# Design review: a minibinder for a DPANN cupin domain-containing protein

The target is a cupin domain-containing protein from the DPANN group.

Target sequence: MAHVVKKVQDANPMEITCGTLRNLTKAEDCKDMDFAHVTITDSTKKHYHKRLTEVYYVLKGAIDIEIDGKVEHLEKSSMIMIYPNTNHKAWKTSKEDAEILVVCSPPWSEEDEILIE

Starting binder sequence: QELLSSEEMEELYELYIALFRLYKAVKKGNEEFGLTGSEAKEVEREVYRMYRREFYRYRQQLRQRHQ

Computed backbone of the complex, before any changes:
């Protein structure tokens, strides 16, 4: 096969502390990266990743994101690239729930994510 | 890393959701009553770890299923 198409309405929603997460990609789709759709209704927990680089791209609404103590504001069509070992925490700043595309490279794993209270 | 049956997936989903709800209830209770002592926060942290473990199991199952 030469390509794959993913649609957010076909993905299974998972409730998470900051809202709702949907995997767009499966492990067999790409070994180098993964893609998820996240609806942000509440704050994420502060955390960092040991190895992966993470991208947030804002699809709807707006968020603030704290990066090692500094706050950046992102509106629709804005993105942030978050490098390994960088503490971050995000929350919506729009009245409507925010929606973001999350890209991880290499793919996300539990042991790579370190929770900071 | 074995794929779970449909029945096992339903059970895992219900478990992670129950733990998620428990965590939110504990967190809300701690906030509402101003409980910031180490004992109350330790319970909150333990419940979060339980939820996180089952959520990650469920998420990984979904990522490994065939289309």
């Amino acid at each position: 096969m030469a390509h794959v198409v993913k649609k957010v309405q076909d993905a299974n929603p998972m409730e998470i502390t900051c809202g709702t997460l949907r995997n767009l990609t499966k492990a067999e789709d790409c070994k180098d990266m993964d893609f998820a759709h996240v609806t942000i209704t509440d704050s994420t927990k502060k955390h960092y990743h040991k190895r992966l680089t993470e991208v947030y791209y804002v699809l709807k609404g707006a968020i603030d994101i704290e990066i090692d103590g500094k706050v950046e504001h992102l509106e629709k069509s804005s993105m942030i690239m978050i490098y390994p070992n960088t503490n971050h925490k995000a929350w919506k700043t729009s009245k409507e729930d925010a929606e973001i595309l999350v890209v991880c490279s290499p793919p996300w794993s539990e042991e790579d994510e370190i929770l900071i209270e | 890393q074995e794929l779970l049956s449909s029945e096992e997936m339903e059970e895992l989903y219900e478990l992670y959701i129950a733990l998620f709800r428990l965590y939110k209830a504990v967190k809300k209770g701690n906030e509402e009553f101003g409980l910031t002592g180490s004992e109350a926060k330790e319970v909150e942290r333990e419940v979060y770890r339980m939820y996180r473990r089952e959520f990650y199991r469920y998420r990984q199952q979904l990522r490994q299923r065939h289309q």

Every structure and binding outcome here is a computed prediction, with no experimental measurement behind it.

## Round 1: R59F

For the R59F variant, we'd expect weaker binding than the parent sequence's. The binder's R59, on helix 2, lies against target M14, L21 and W108 and hydrogen-bonds to N23. With phenylalanine, the complex cannot be placed reliably. Arginine's flexible stem and polar tip may suit this mixed surface better than a rigid ring.

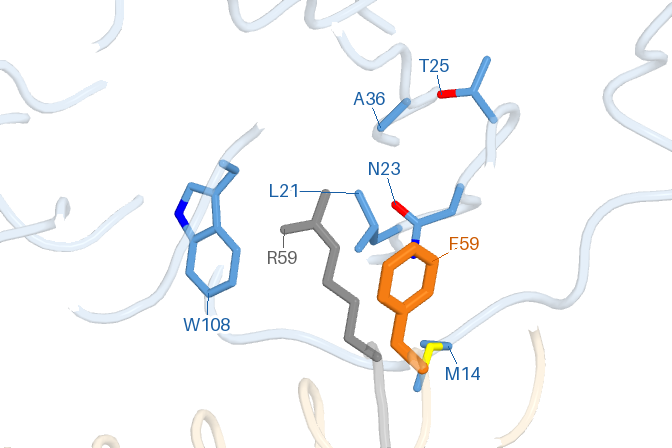
R59F near target M14, L21, N23 and W108, with the old side chain gray, the new one orange and target residues blue. In every panel, a dashed line is a polar contact in that particular model; the discussion ignores those that don't recur across predictions.

## Round 2: F20L

It seems that F20L, placed in the parent sequence, favors predicted binding. On helix 1, leucine covers the same target residues as phenylalanine: E15, I16 and T17. The binder's K24 also gains a salt bridge to E15, perhaps because the smaller side chain lets the helix settle differently. F20L carries forward.

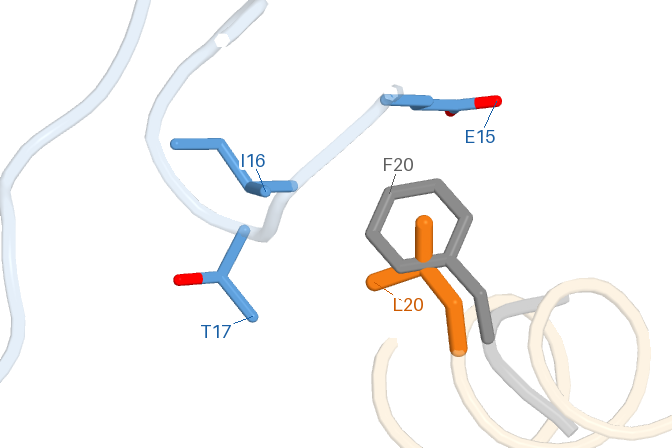
F20L beside target E15, I16 and T17.

## Round 3: Y48N

Flagging Y48N: probably far looser than the parent sequence, by prediction. The helix 2 tyrosine spans target T17, K45 and L115, while the variant has no dependable docking position. Asparagine is likely too short and polar to replace that broad ring.

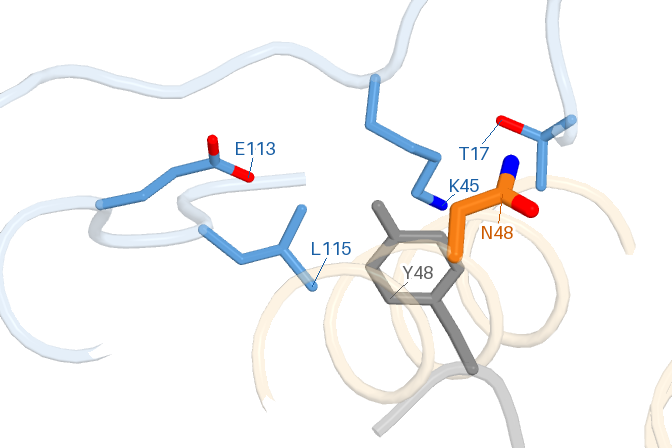
Y48N laid onto the earlier design's pose, with target T17, K45, E113 and L115.

## Round 4: Y48L and R63Q

The way I see it, Y48L with R63Q is a large predicted loss for binding. Leucine keeps position 48 nonpolar but shortens its reach. Glutamine removes the charge from R63, which meets target N23 and forms a salt bridge with D34. No trustworthy complex emerges, and either swap could be responsible.

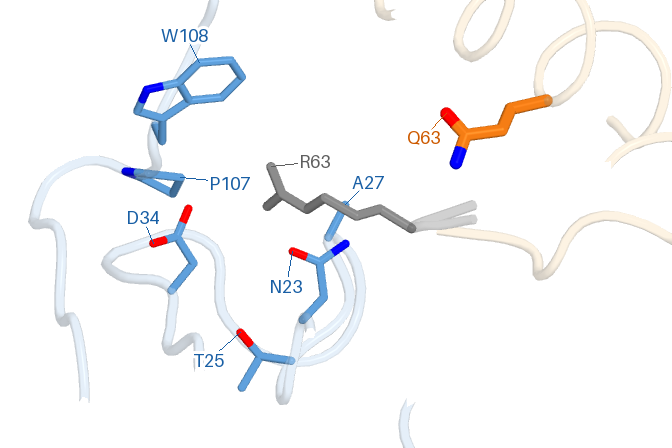
R63Q laid onto the earlier design's pose, with target N23, A27, D34 and W108.

## Round 5: L62W

With L62W, we'd expect stronger binding than the parent sequence's. Late in helix 2, leucine rests on target M14 and makes a backbone hydrogen bond to K26. Tryptophan retains both and extends to N12, suggesting room for a larger nonpolar face. L62W joins the parent sequence.

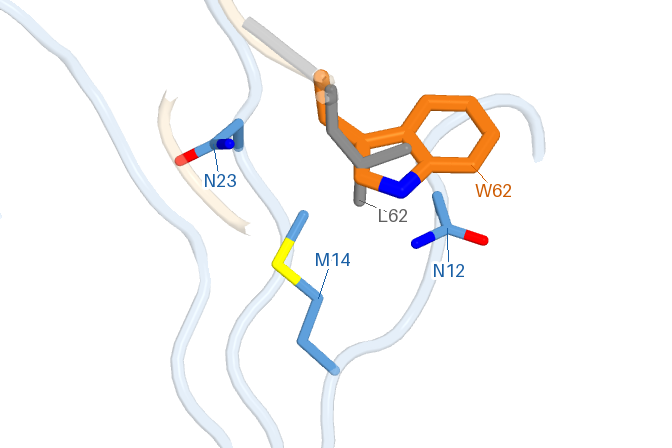
L62W beside target N12, M14 and N23.

## Round 6: Y56R

Y56R, placed in the parent sequence, seems unfavorable to modelled binding. The helix 2 tyrosine lies along target W108, S109 and E110. Arginine stays against W108 and E110 and hydrogen-bonds to the backbone of E110 and E113.

Farther along, binder W62 trades its backbone bond to target K26 for nonpolar contact with N23 and K26, and binder R63 leaves N23. Despite the acidic neighbors, a flat ring apparently serves better than a positive charge.

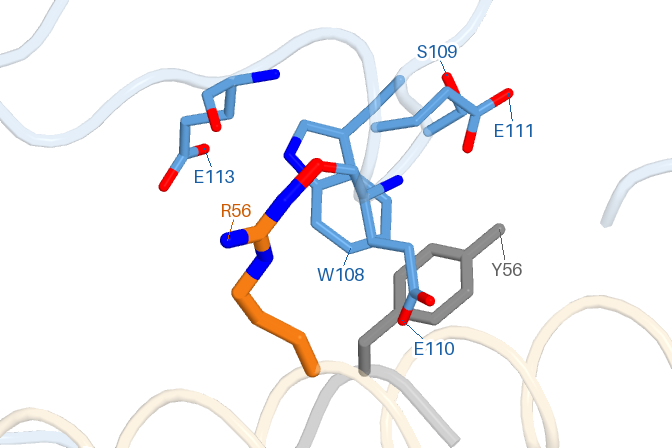
Y56R with target W108, S109, E110 and E113.

## Round 7: R21D and R59G

Flagging R21D with R59G: predicted to be much looser than the parent sequence. On helix 1, R21's salt bridge to target E15 gives way to an aspartate facing a like charge. G59 only grazes target M14, giving up L21, N23 and W108, and glycine can also destabilize a helix.

Binder W62 loses target M14 and its K26 bond, and new contacts from binder R52 to W108 and E113 do not compensate. Both swaps plausibly hurt, but their shares are unknown.

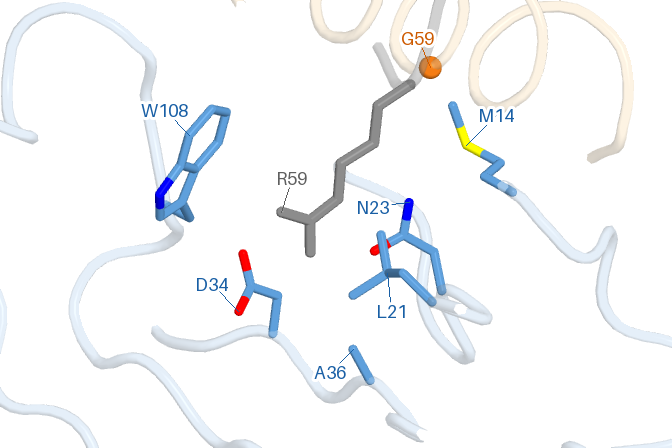
R59G with target M14, L21, N23 and W108.

## Round 8: H66A

As I read it, H66A is a predicted non-event for binding. In the binder's tail, histidine hydrogen-bonds to target E28, whereas alanine just brushes K26 and E28. That bond appears dispensable, perhaps because water competes for it. The parent sequence stays unchanged.

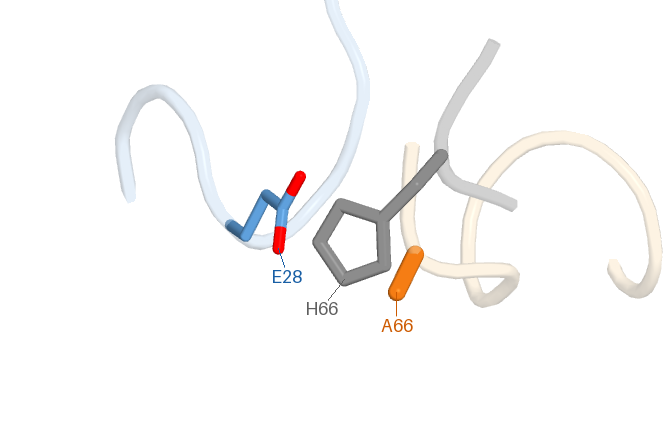
H66A beside target E28.

## Round 9: Q64M and H66P

For Q64M with H66P, we'd expect binding to be stronger than the parent sequence's. At the end of helix 2, methionine turns a glancing contact with target A27 into a close nonpolar one. Proline gives up the E28 bond, as alanine did, and may stiffen the tail.

Elsewhere, binder Y51 bonds to the backbone of target T17, binder F55 reaches L21 and binder Y56 settles against E113, while binder R63 leaves N23. Neither swap is isolated, and both carry forward.

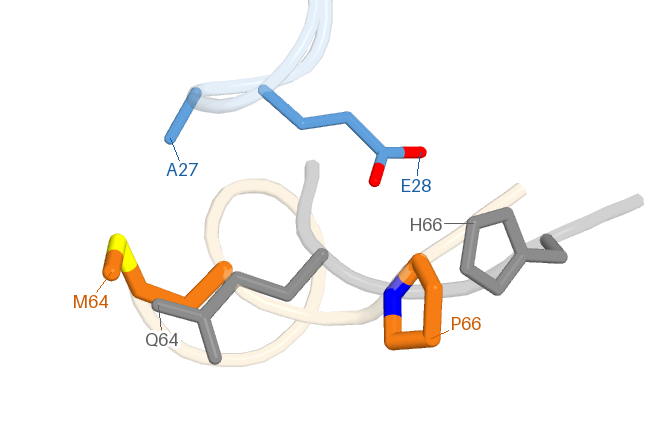
Q64M and H66P with target A27 and E28.

## Round 10: R59F

In this parent sequence, R59F seems strongly unfavorable to predicted binding. Phenylalanine sits against target N23 and W108 but loses M14, L21 and the hydrogen bond to N23. Binder Y51 loses its T17 backbone bond and binder Y56 lets go of E113, although binder R52 gains a salt bridge to E110. The ring appears to disturb contacts well along the helix.

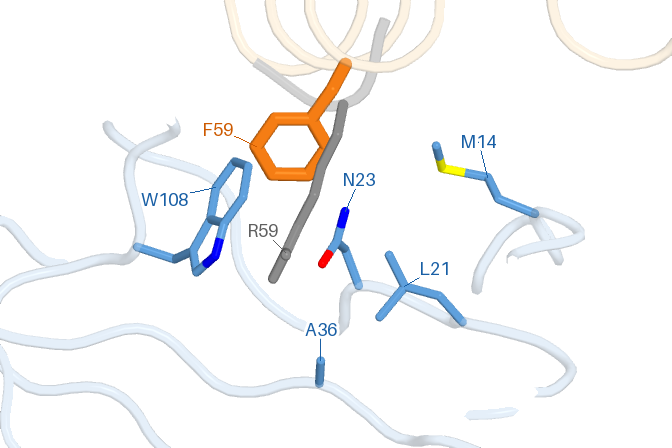
R59F with target M14, L21, N23 and W108.

## Round 11: I17A and Y51D

Flagging I17A with Y51D: probably far looser than the parent sequence in the prediction. I17, on helix 1, hardly meets target E15, while Y51, on helix 2, covers target T17 and bonds to its backbone. The variant finds no reliable binding arrangement. Replacing that ring with a short acid is the likelier cause, though I17A cannot be excluded.

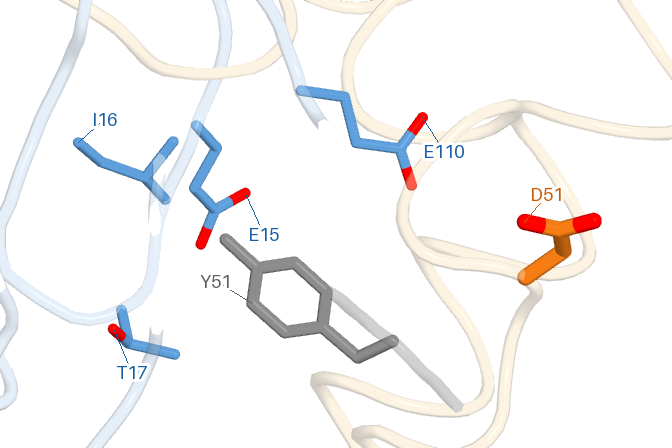
Y51D laid onto the earlier design's pose, with target E15, I16 and T17.

## Round 12: L22E and R49L

The way I see it, L22E with R49L is a predicted gain for binding. Position 22, on helix 1, has no consistent target contact in either form, and position 49, on helix 2, only skims target L115 before and after.

Binder R45 gains a hydrogen bond to the backbone of target E117 and binder W62 reaches T25, while binder R59 loses its N23 bond. The swapped residues' own contacts do not explain the gain, which may be indirect. Both carry forward.

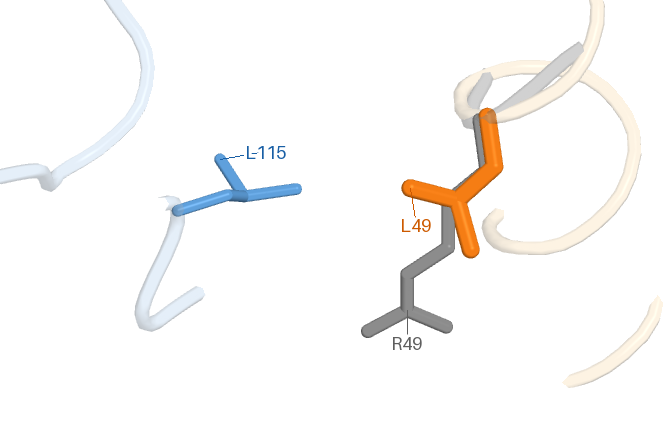
R49L beside target L115.

## Round 13: R59F

For R59F here, we'd expect binding on par with the parent sequence's. Arginine now lies against target L21 and W108, and phenylalanine meets N23 and W108 instead. Binder E44 gains a salt bridge to target K45 and binder R45 engages L115, while binder R52 loses L115 and binder Y56 loses E113.

Unlike in rounds 1 and 10, arginine has no N23 hydrogen bond to give up, which may explain the tolerance. The parent sequence keeps R59.

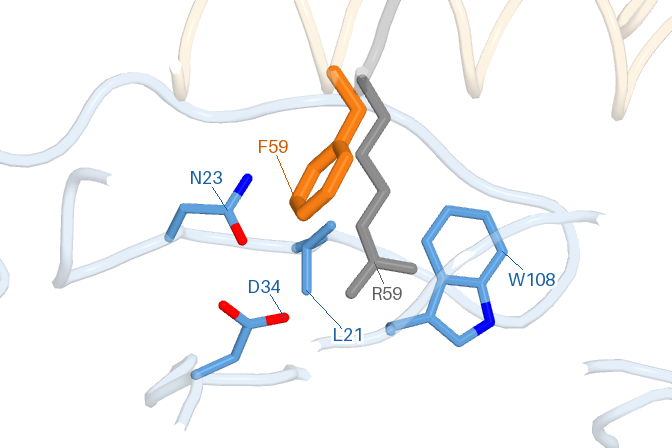
R59F with target L21, N23, D34 and W108.

## Round 14: Y16T

It seems that Y16T is very unfavorable to computed binding. The helix 1 tyrosine hydrogen-bonds to the backbone of target E15, and with threonine the binder's placement becomes uncertain. Threonine keeps a hydroxyl but probably cannot reach as far, and it suits helices less well.

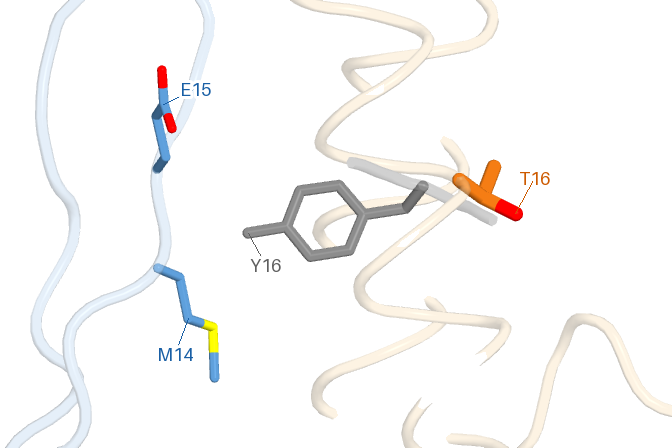
Y16T laid onto the earlier design's pose, with target M14 and E15.

## Round 15: M9L and R52S

Flagging M9L with R52S: expected to be much looser than the parent sequence. On helix 1, M9 has no lasting target contact, and leucine merely grazes target K26. On helix 2, R52 bonds to the backbone of target E113 and leans on L115, and serine does neither. Binder R65 also loses its backbone bond to K26. R52S is the more plausible cause, but it is not isolated.

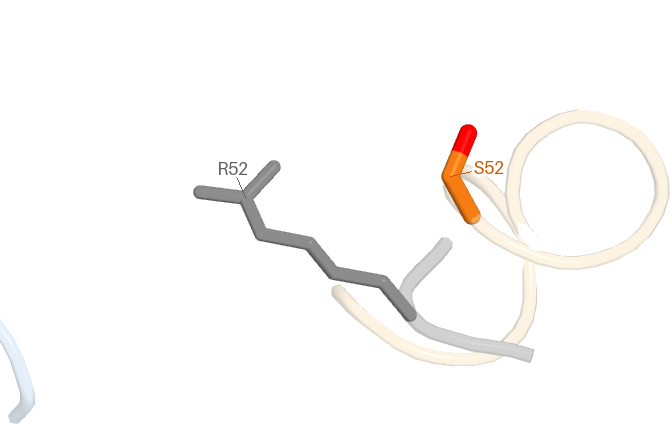
R52S with the old binder laid onto the new pose and no target residue close enough to draw.

## Round 16: R52S and R59F

To my eye, R52S with R59F is a large predicted loss for binding. The arginines cover target E113 and L115, and L21 and W108, respectively, and without them no credible complex forms. R59F alone is tolerated in this parent sequence, which points to R52S, though the swaps may compound each other.

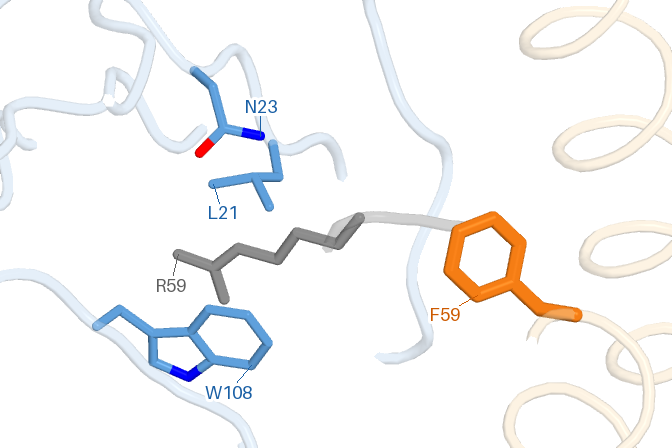
R59F laid onto the earlier design's pose, with target L21, N23 and W108.

## The final design and what the target wants

The best design comes from round 12 and carries F20L, L22E, R49L, L62W, Q64M and H66P. It is predicted to bind far better than the start, with a confidently modelled interface.

Final binder sequence: QELLSSEEMEELYELYIALLREYKAVKKGNEEFGLTGSEAKEVEREVYLMYRREFYRYRQQWRMRPQ

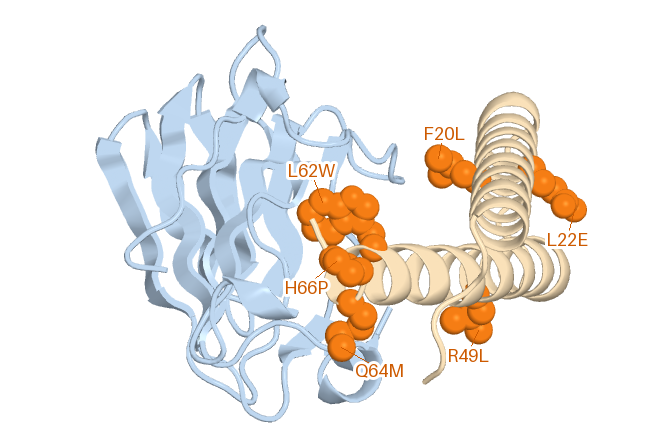
The whole final complex, with the target pale blue, the binder pale orange and side chains that differ from the start as orange spheres.

On helix 1, the predictions favor a long hydrogen-bonding side chain, Y16, reaching the backbone of target E15. They prefer leucine to phenylalanine at position 20, over target E15 to T17, with binder K24 pairing with E15.

On helix 2, they favor broad aromatic rings: Y48 across target T17, K45 and L115, Y56 along W108, E110 and E113, and W62 over M14 and N23 to K26. Binder Y51, on target T17, and R52, reaching E113 and L115, also look worth keeping, though that evidence comes from paired swaps. Arginine is the safer choice at 59, against target L21 and W108, since phenylalanine at best matches it. Binder Y23, F55 and Y58 sit in the interface but are untested.

At the binder's C-terminal end, a nonpolar M64 appears to suit target A27, and position 66 needs no hydrogen bond to E28.

The predictions argue against shortening binder positions 16, 48 and 52 or replacing Y56 with arginine. More tentatively, they disfavor glycine at 59 and acids at 21 and 51, near the target's E15 to T17 loop.